The target was the Na+-translocating membrane potential-generating system MpsC domain-containing protein from Cyanophyceae.

Target sequence: MITEDLLAREFTRIIRQYYPTVGELLDGCYVKVIVSFWGKPPKRIRYVGIYCSEEIMPHIKAEKEIFREIADNMGLMQVVFLNASRLLRDPKSTLKNADPRLWLELHFIAA

Starting minibinder sequence: SSELMRRARADHDRASTRVISDFEAEGRRRGIPRRRLERLKRRHKRRLAIPMKTAENLFDAMTEDELREMTDFIARQITRHARIMKRVLARQ

Computed backbone of the complex, before any changes:
């Protein structure tokens, strides 16, 4: 079964293969494939979340078209950029309980 | 199945070769400089290759239903990229 983890690894691998300098930016990021359900009736969609620190966010966003090209050719609907520093600072966040792995990964990239 | 994947690869390679050949022939007919045409061909070869490469790298993890869905997606992407390539030439 194709998992979100396998898709995220493949996305990163393809970026590193065709765009090595962009791939180096991802070394400071956490890449996750996210499942959502849209419409009536609900249709499963998958998209790429690129979590990065506030510091590197502008550099990552500058490469938006490359990320969107690769995602599109893998059948992934969209690419979103997520501020790990802000997510960790949110006092109302339930992230540690809701997604412990993501919480840990965000600490590695934005602590 | 391995047989479905082998057939999908063969169909993909045949279709991709035709799309690139048609693109090159039309680019030459329009008088596009050889160096520019080669750059465009390399770009489009990459775009055509990624869906099949994804499927092959994930093949061992796929269910039969996922494999069918992926092969349908690969075929649709070839058709989509052929349209894009024709549009690119029209704007040169």

All structures and binding effects described here were predicted by computation, and none was measured.

## Trial 1: p.Ile50Val/p.Ala61Asp

Variant p.Ile50Val/p.Ala61Asp showed a large loss in predicted affinity relative to the parent, the best design so far and here the starting sequence. In the binder's second helix, Ile50 had packed against target Ile14, Tyr18 and Asn73, while Ala61 had formed a main-chain hydrogen bond with target Met1. The variant could not be placed reliably, and neither mutation could be blamed individually.

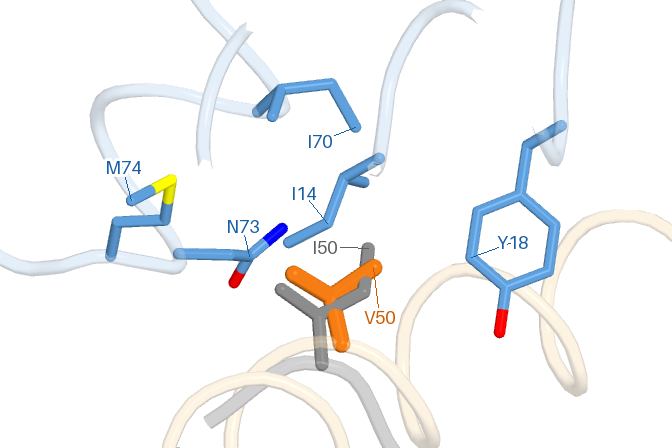
Position 50 in p.Ile50Val, with the old side chain gray, the new one orange, and target residues including Ile14, Tyr18 and Asn73 blue. Each close-up shows one of several predicted models, with close polar atoms joined by dashes; the text follows the consensus of the predictions, so the two can differ.

## Trial 2: p.Ile50Val

When p.Ile50Val was introduced alone, the predicted complex was weaker. Valine still reached target Ile14 and Asn73 but not Tyr18, and binder Thr63 lost contact with target Met1. One carbon shorter than isoleucine, valine probably filled this largely hydrophobic site less well. The parent was retained.

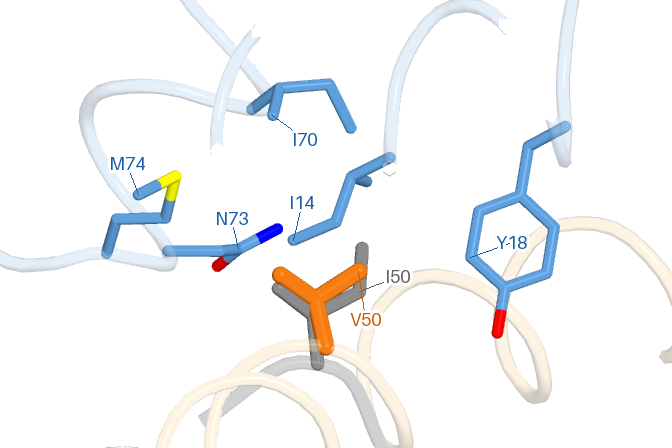
Mutation p.Ile50Val beside target Ile14, Tyr18, Ile70, Asn73 and Met74.

## Trial 3: p.Gly27Ala/p.Arg46Ser

Predicted engagement of the target by the p.Gly27Ala/p.Arg46Ser variant intensified, and it became the parent. The contacts did not explain the gain: in the second helix, Ser46 kept arginine's packing against target Tyr18 but gave up its hydrogen bond to Tyr19 and salt bridge with Glu69. Position 27 made no persistent target contact before or after. Alanine favors helices more than glycine does and may have steadied the first helix, but the two effects were not separated.

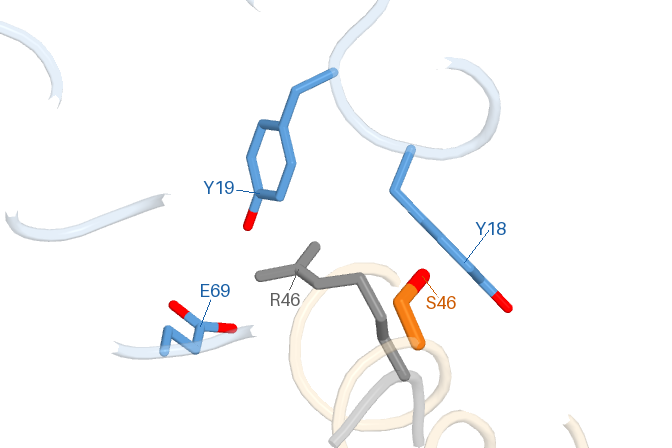
Mutation p.Arg46Ser beside target Tyr18, Tyr19 and Glu69.

## Trial 4: p.Ala61Asp

Benchmarked against the new parent, the p.Ala61Asp variant ranked lower for predicted binding and was discarded. Aspartate preserved the main-chain bond to target Met1 and came against target Leu6, which binder Leu58 ceased to touch. A carboxylate may have been a poor substitute for leucine beside this nonpolar residue.

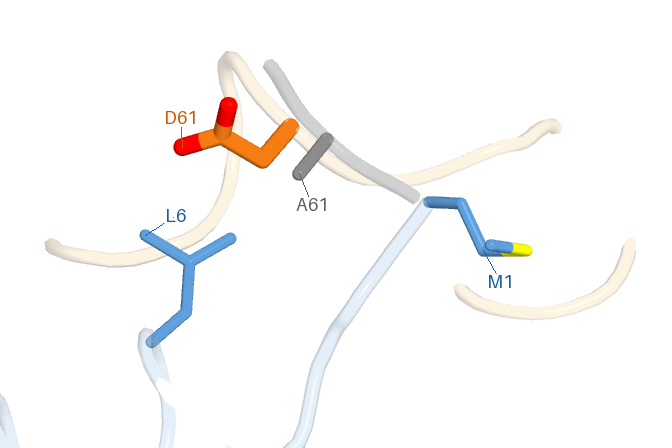
Mutation p.Ala61Asp beside target Met1 and Leu6.

## Trial 5: p.Ile50Val

After p.Ile50Val was made in the current parent, predicted affinity was much lower. This time valine retained the contacts with target Ile14, Tyr18 and Asn73, and binder Arg43 gained a salt bridge with target Glu69. The contacts therefore did not account for the loss, although snugness of fit may have mattered. Ile50 was kept.

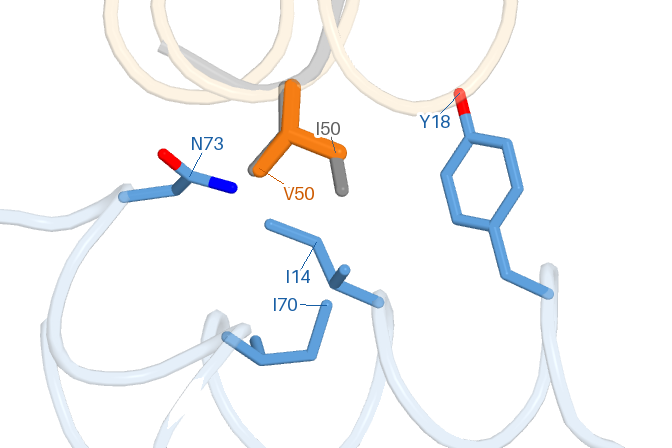
Mutation p.Ile50Val beside target Ile14, Tyr18, Ile70 and Asn73.

## Trial 6: p.Ala61Ser

Variant p.Ala61Ser showed a large loss in computed affinity and was rejected. The main-chain bond to target Met1 survived and binder Arg43 paired with target Glu69, but binder Thr63 no longer packed against Met1. Together with the aspartate result, this suggested that polar side chains suited position 61 poorly, perhaps also because both are weaker helix formers than alanine.

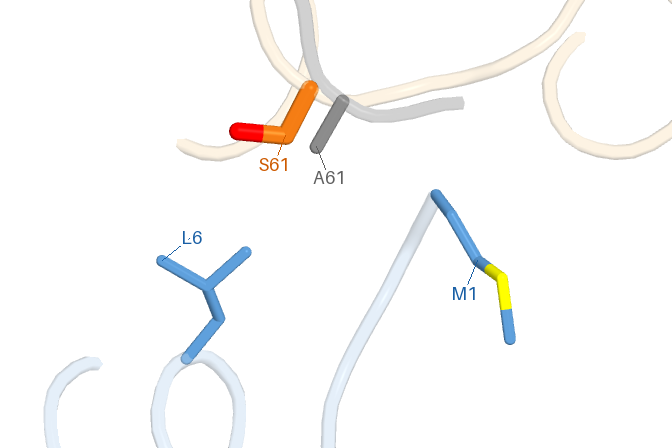
Mutation p.Ala61Ser beside target Met1 and Leu6.

## Trial 7: p.His81Phe

When p.His81Phe was introduced, the modelled complex was weaker, so the parent stood. His81, in the third helix, had hydrogen-bonded to target Asn73; phenylalanine, whose ring has no polar atoms, found no stable partner. Binder Gln77 also lost its bond to Asn73, and binder Arg47 its salt bridge with target Glu69. Binder Ser46 gained a bond to Glu69, while binder Lys53 approached the similarly charged target Arg13. The disrupted bonding around Asn73 probably contributed.

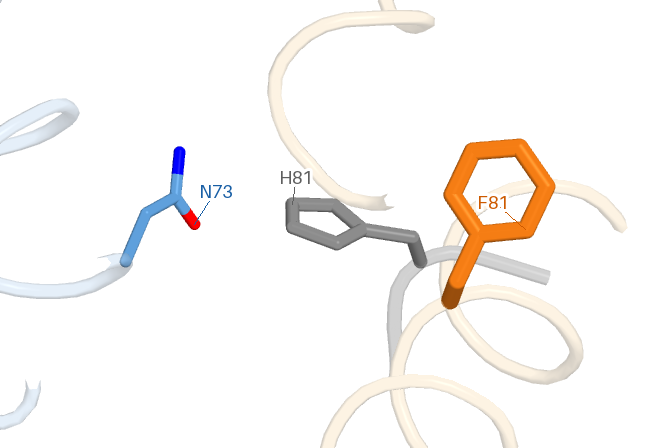
Mutation p.His81Phe beside target Asn73.

## Trial 8: p.Pro51Lys/p.His81Asn

Predicted engagement by the p.Pro51Lys/p.His81Asn variant waned sharply, and neither mutation was kept. Both original residues had met target Asn73, Pro51 by packing from the second helix and His81 by hydrogen bonding from the third. No dependable binding arrangement emerged, leaving the share of each mutation unresolved.

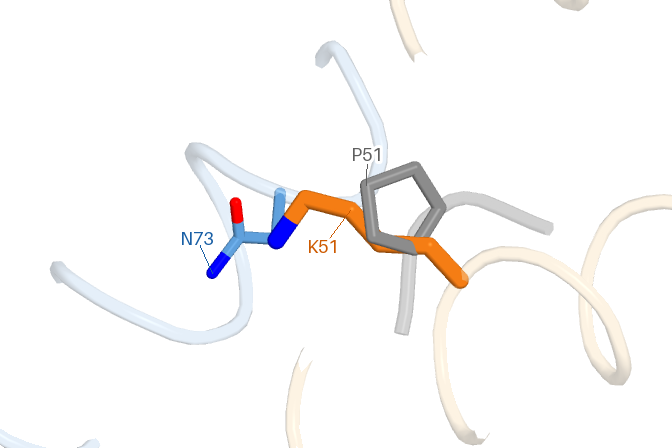
Mutation p.Pro51Lys near target Asn73, with the variant superimposed on the parent's pose.

## Trial 9: p.Met70Trp

Benchmarked against the parent, the p.Met70Trp variant ranked higher for predicted binding and replaced it. Met70, in the binder's third helix, had only grazed target Ile2, whereas tryptophan packed against both Ile2 and Met74. The broad indole ring probably covered hydrophobic surface that methionine had left underused.

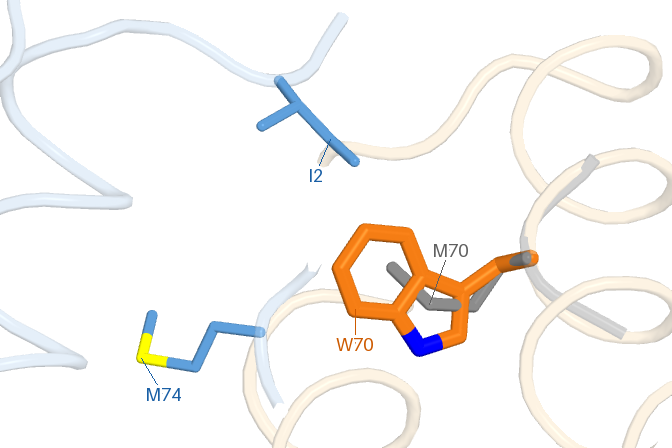
Mutation p.Met70Trp beside target Ile2 and Met74.

## Trial 10: p.His81Asn

After p.His81Asn, predicted affinity was far below that of the Trp70 parent, which was retained. Histidine had bonded to target Asn73, but the variant had no reliable placement. Since asparagine can also form hydrogen bonds, polarity alone seemed insufficient; histidine's reach and geometry may have been needed too.

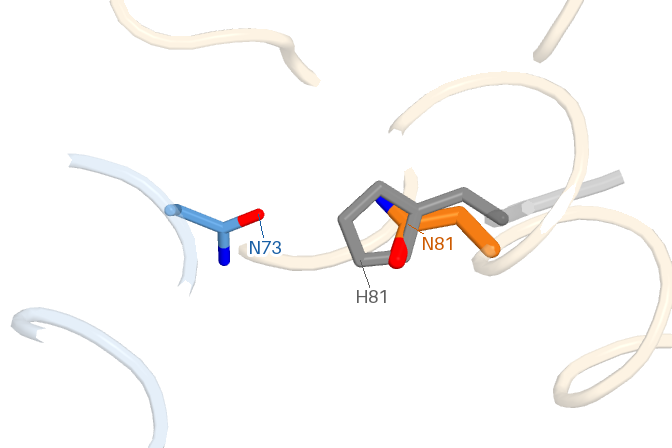
Mutation p.His81Asn near target Asn73, with the variant superimposed on the parent's pose.

## Trial 11: p.Arg47Tyr

Variant p.Arg47Tyr showed essentially no change in predicted affinity and was not adopted. Tyrosine maintained arginine's packing against target Glu69 from the second helix but could not form its salt bridge. That charge pair apparently added little, or the aromatic ring compensated for it.

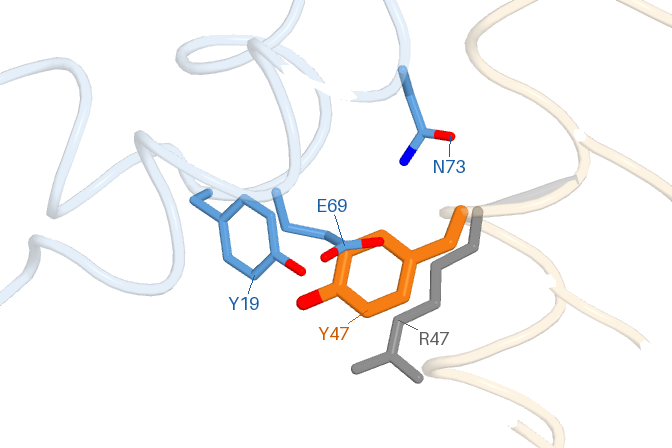
Mutation p.Arg47Tyr beside target Tyr19, Glu69 and Asn73.

## Trial 12: p.Leu58Glu

When p.Leu58Glu was introduced, the predicted complex was much weaker, and the parent was kept. Leu58, in the second helix, had rested on target Ile2 and Leu6; with glutamate, the binding mode became uncertain. Burying a charge among these aliphatic side chains would be costly, and the nearby target Glu10 may have added repulsion.

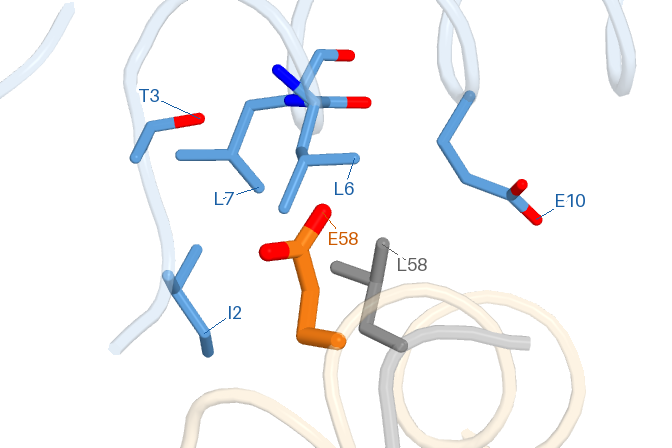
Mutation p.Leu58Glu near target Ile2, Leu6 and Glu10, with the variant superimposed on the parent's pose.

## Trial 13: p.Thr63Trp

Modelled engagement by the p.Thr63Trp variant fell steeply, and it was discarded. Thr63, in the loop between the second and third helices, had packed against target Met1. Tryptophan made no lasting target contact, and the binder shifted position. The bulky ring may not have fitted there, or the loop may have depended on threonine for its shape.

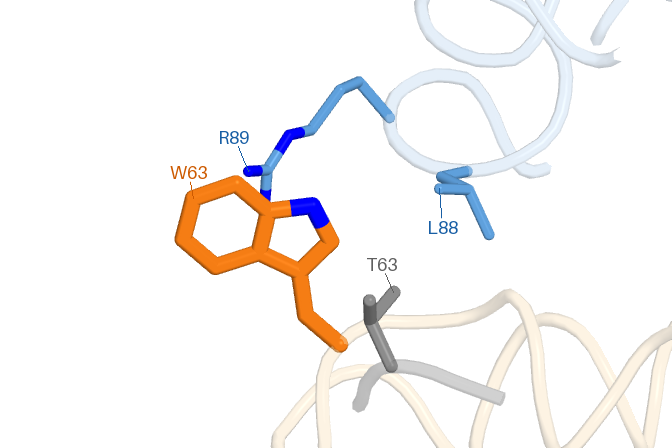
Mutation p.Thr63Trp with target Leu88 and Arg89, the parent binder superimposed on the new pose.

## Trial 14: p.Ile50Phe

Benchmarked against the parent, the p.Ile50Phe variant ranked far lower for predicted binding. Phenylalanine kept target Tyr18 and Asn73 but exchanged Ile14 for Ile70, and binder Ser46 lost its packing against Tyr18. With both a smaller and a larger hydrophobic residue disfavored, the site appeared to select for isoleucine's shape, and Ile50 remained.

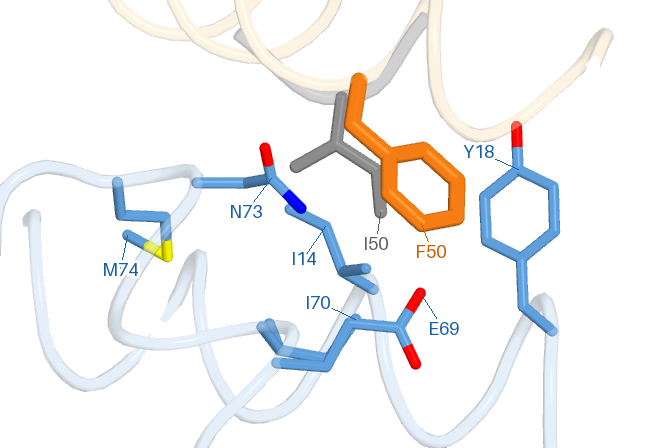
Mutation p.Ile50Phe amid target residues including Ile14, Tyr18, Ile70 and Asn73.

## Trial 15: p.Glu66His

After p.Glu66His, computed affinity was much lower, and the parent stood. Glu66, in the third helix, had packed against target Met1 and Ile2 and hydrogen-bonded to the Ile2 backbone. The variant yielded no trustworthy complex. A carboxylate readily accepts a bond from a backbone amide, a role that histidine presumably filled poorly.

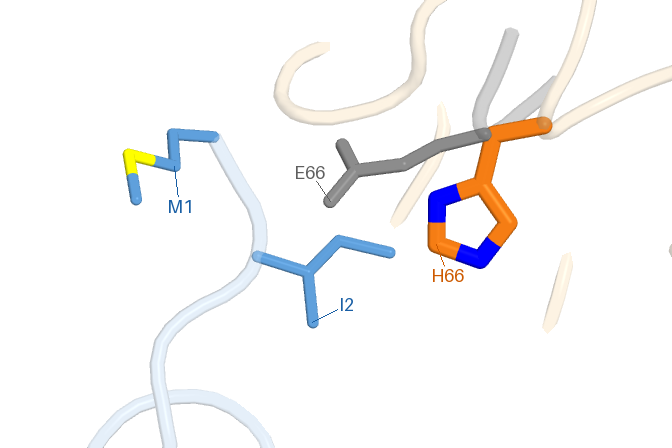
Mutation p.Glu66His beside target Met1 and Ile2.

## Trial 16: p.Ser46Arg

Variant p.Ser46Arg showed a gain in predicted affinity and became the parent. Serine had touched only target Tyr18; the restored arginine packed against Tyr18 and Tyr19, hydrogen-bonded to Tyr19 and formed a salt bridge with Glu69. Its length and charge seemed well matched to this aromatic and acidic patch. The gain in trial 3 thus probably came from p.Gly27Ala, although that mutation was never tested alone.

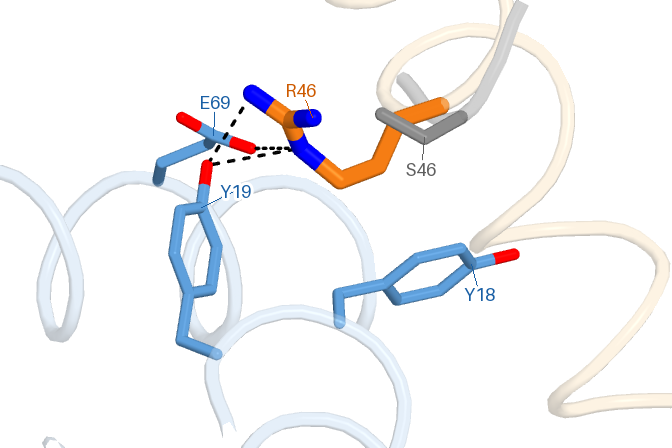
Mutation p.Ser46Arg beside target Tyr18, Tyr19 and Glu69.

## Trial 17: p.Glu66Asp

When p.Glu66Asp was introduced, the predicted complex was about as tight as before, and Glu66 was retained. The shorter aspartate lost contact with target Met1 but kept both the packing against Ile2 and the bond to its backbone. Set against the histidine result, this suggested that the carboxylate mattered more than side-chain length.

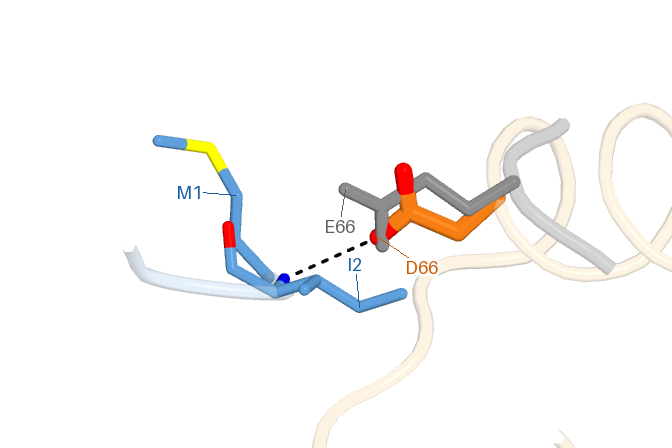
Mutation p.Glu66Asp beside target Met1 and Ile2.

## Trial 18: p.Phe73Leu

Predicted engagement by the p.Phe73Leu variant waned markedly, and it was rejected. In the binder's third helix, Phe73 had lain across target Asn73, Met74 and Gly75; leucine reached only the latter two. Binder Arg46 also lost its interactions with target Tyr19 and Glu69. New packing of binder Leu58 on target Glu10 and binder Gln77 on target Asn73 did not compensate. The flat ring may have helped to seat the wider interface.

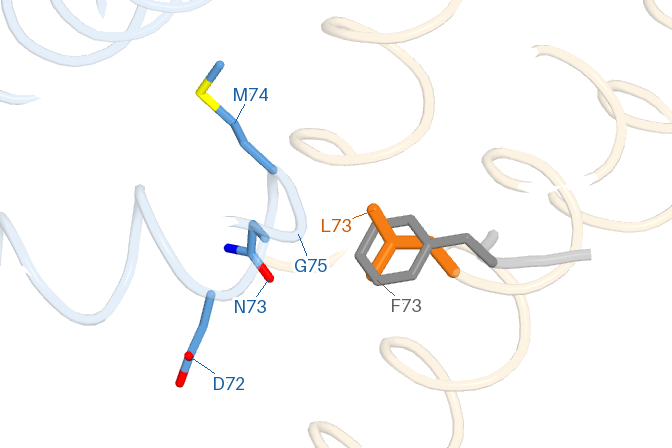
Mutation p.Phe73Leu beside target Asp72, Asn73, Met74 and Gly75.

## Trial 19: p.Asn57Asp

Benchmarked against the parent, the p.Asn57Asp variant ranked far lower for predicted binding and was not kept. Asn57, in the second helix, had packed against and hydrogen-bonded to target Glu10, whereas the variant could not be positioned with confidence. Aspartate is similar in size but replaces a hydrogen-bond donor with a negative charge, which probably repelled Glu10.

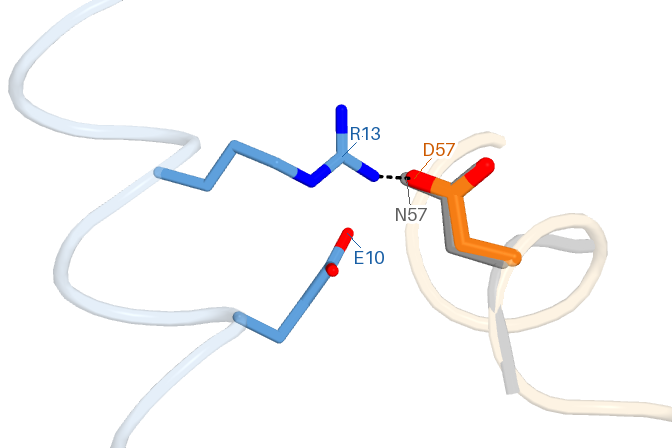
Mutation p.Asn57Asp beside target Glu10 and Arg13.

## The final design and the target's preferences

The best design came from trial 16 and differed from the start by p.Gly27Ala/p.Met70Trp, position 46 having returned to arginine. Its predicted binding was far better than that of the starting design, and its interface was modelled with confidence.

Final sequence: SSELMRRARADHDRASTRVISDFEAEARRRGIPRRRLERLKRRHKRRLAIPMKTAENLFDAMTEDELREWTDFIARQITRHARIMKRVLARQ

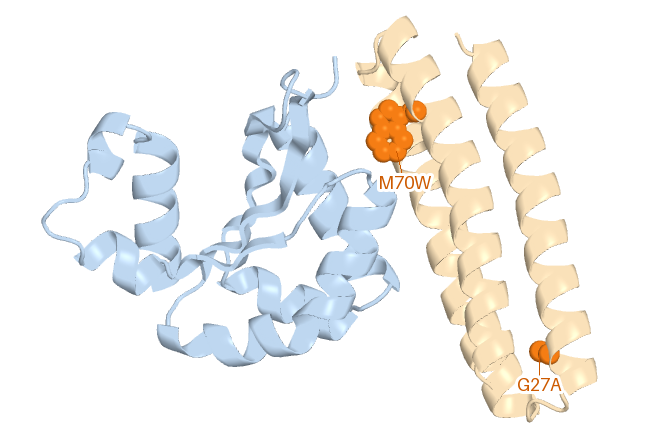
The final complex, with the target pale blue, the binder pale orange and side chains differing from the start as orange spheres.

The predictions favored closely fitted hydrophobic side chains on the binder's second and third helices: isoleucine at 50 against target Ile14 and Tyr18, leucine at 58 against Ile2 and Leu6, tryptophan at 70 across Ile2 and Met74, and phenylalanine at 73 over Asn73 to Gly75. Among polar contacts, they favored arginine at 46 for target Tyr19 and Glu69, a neutral hydrogen-bond donor at 57 for Glu10, either acidic residue at 66 for the Ile2 backbone, and histidine at 81 for Asn73. Position 47 tolerated tyrosine as well as arginine, and alanine at 27 probably helped from outside the interface.

The predictions disfavored negative charge at binder positions 57 and 58, polar replacements for Ala61, a bulky ring at 63 and histidine at 66. They also weighed against resizing Ile50, shrinking Phe73 or replacing His81, even with residues of similar chemistry.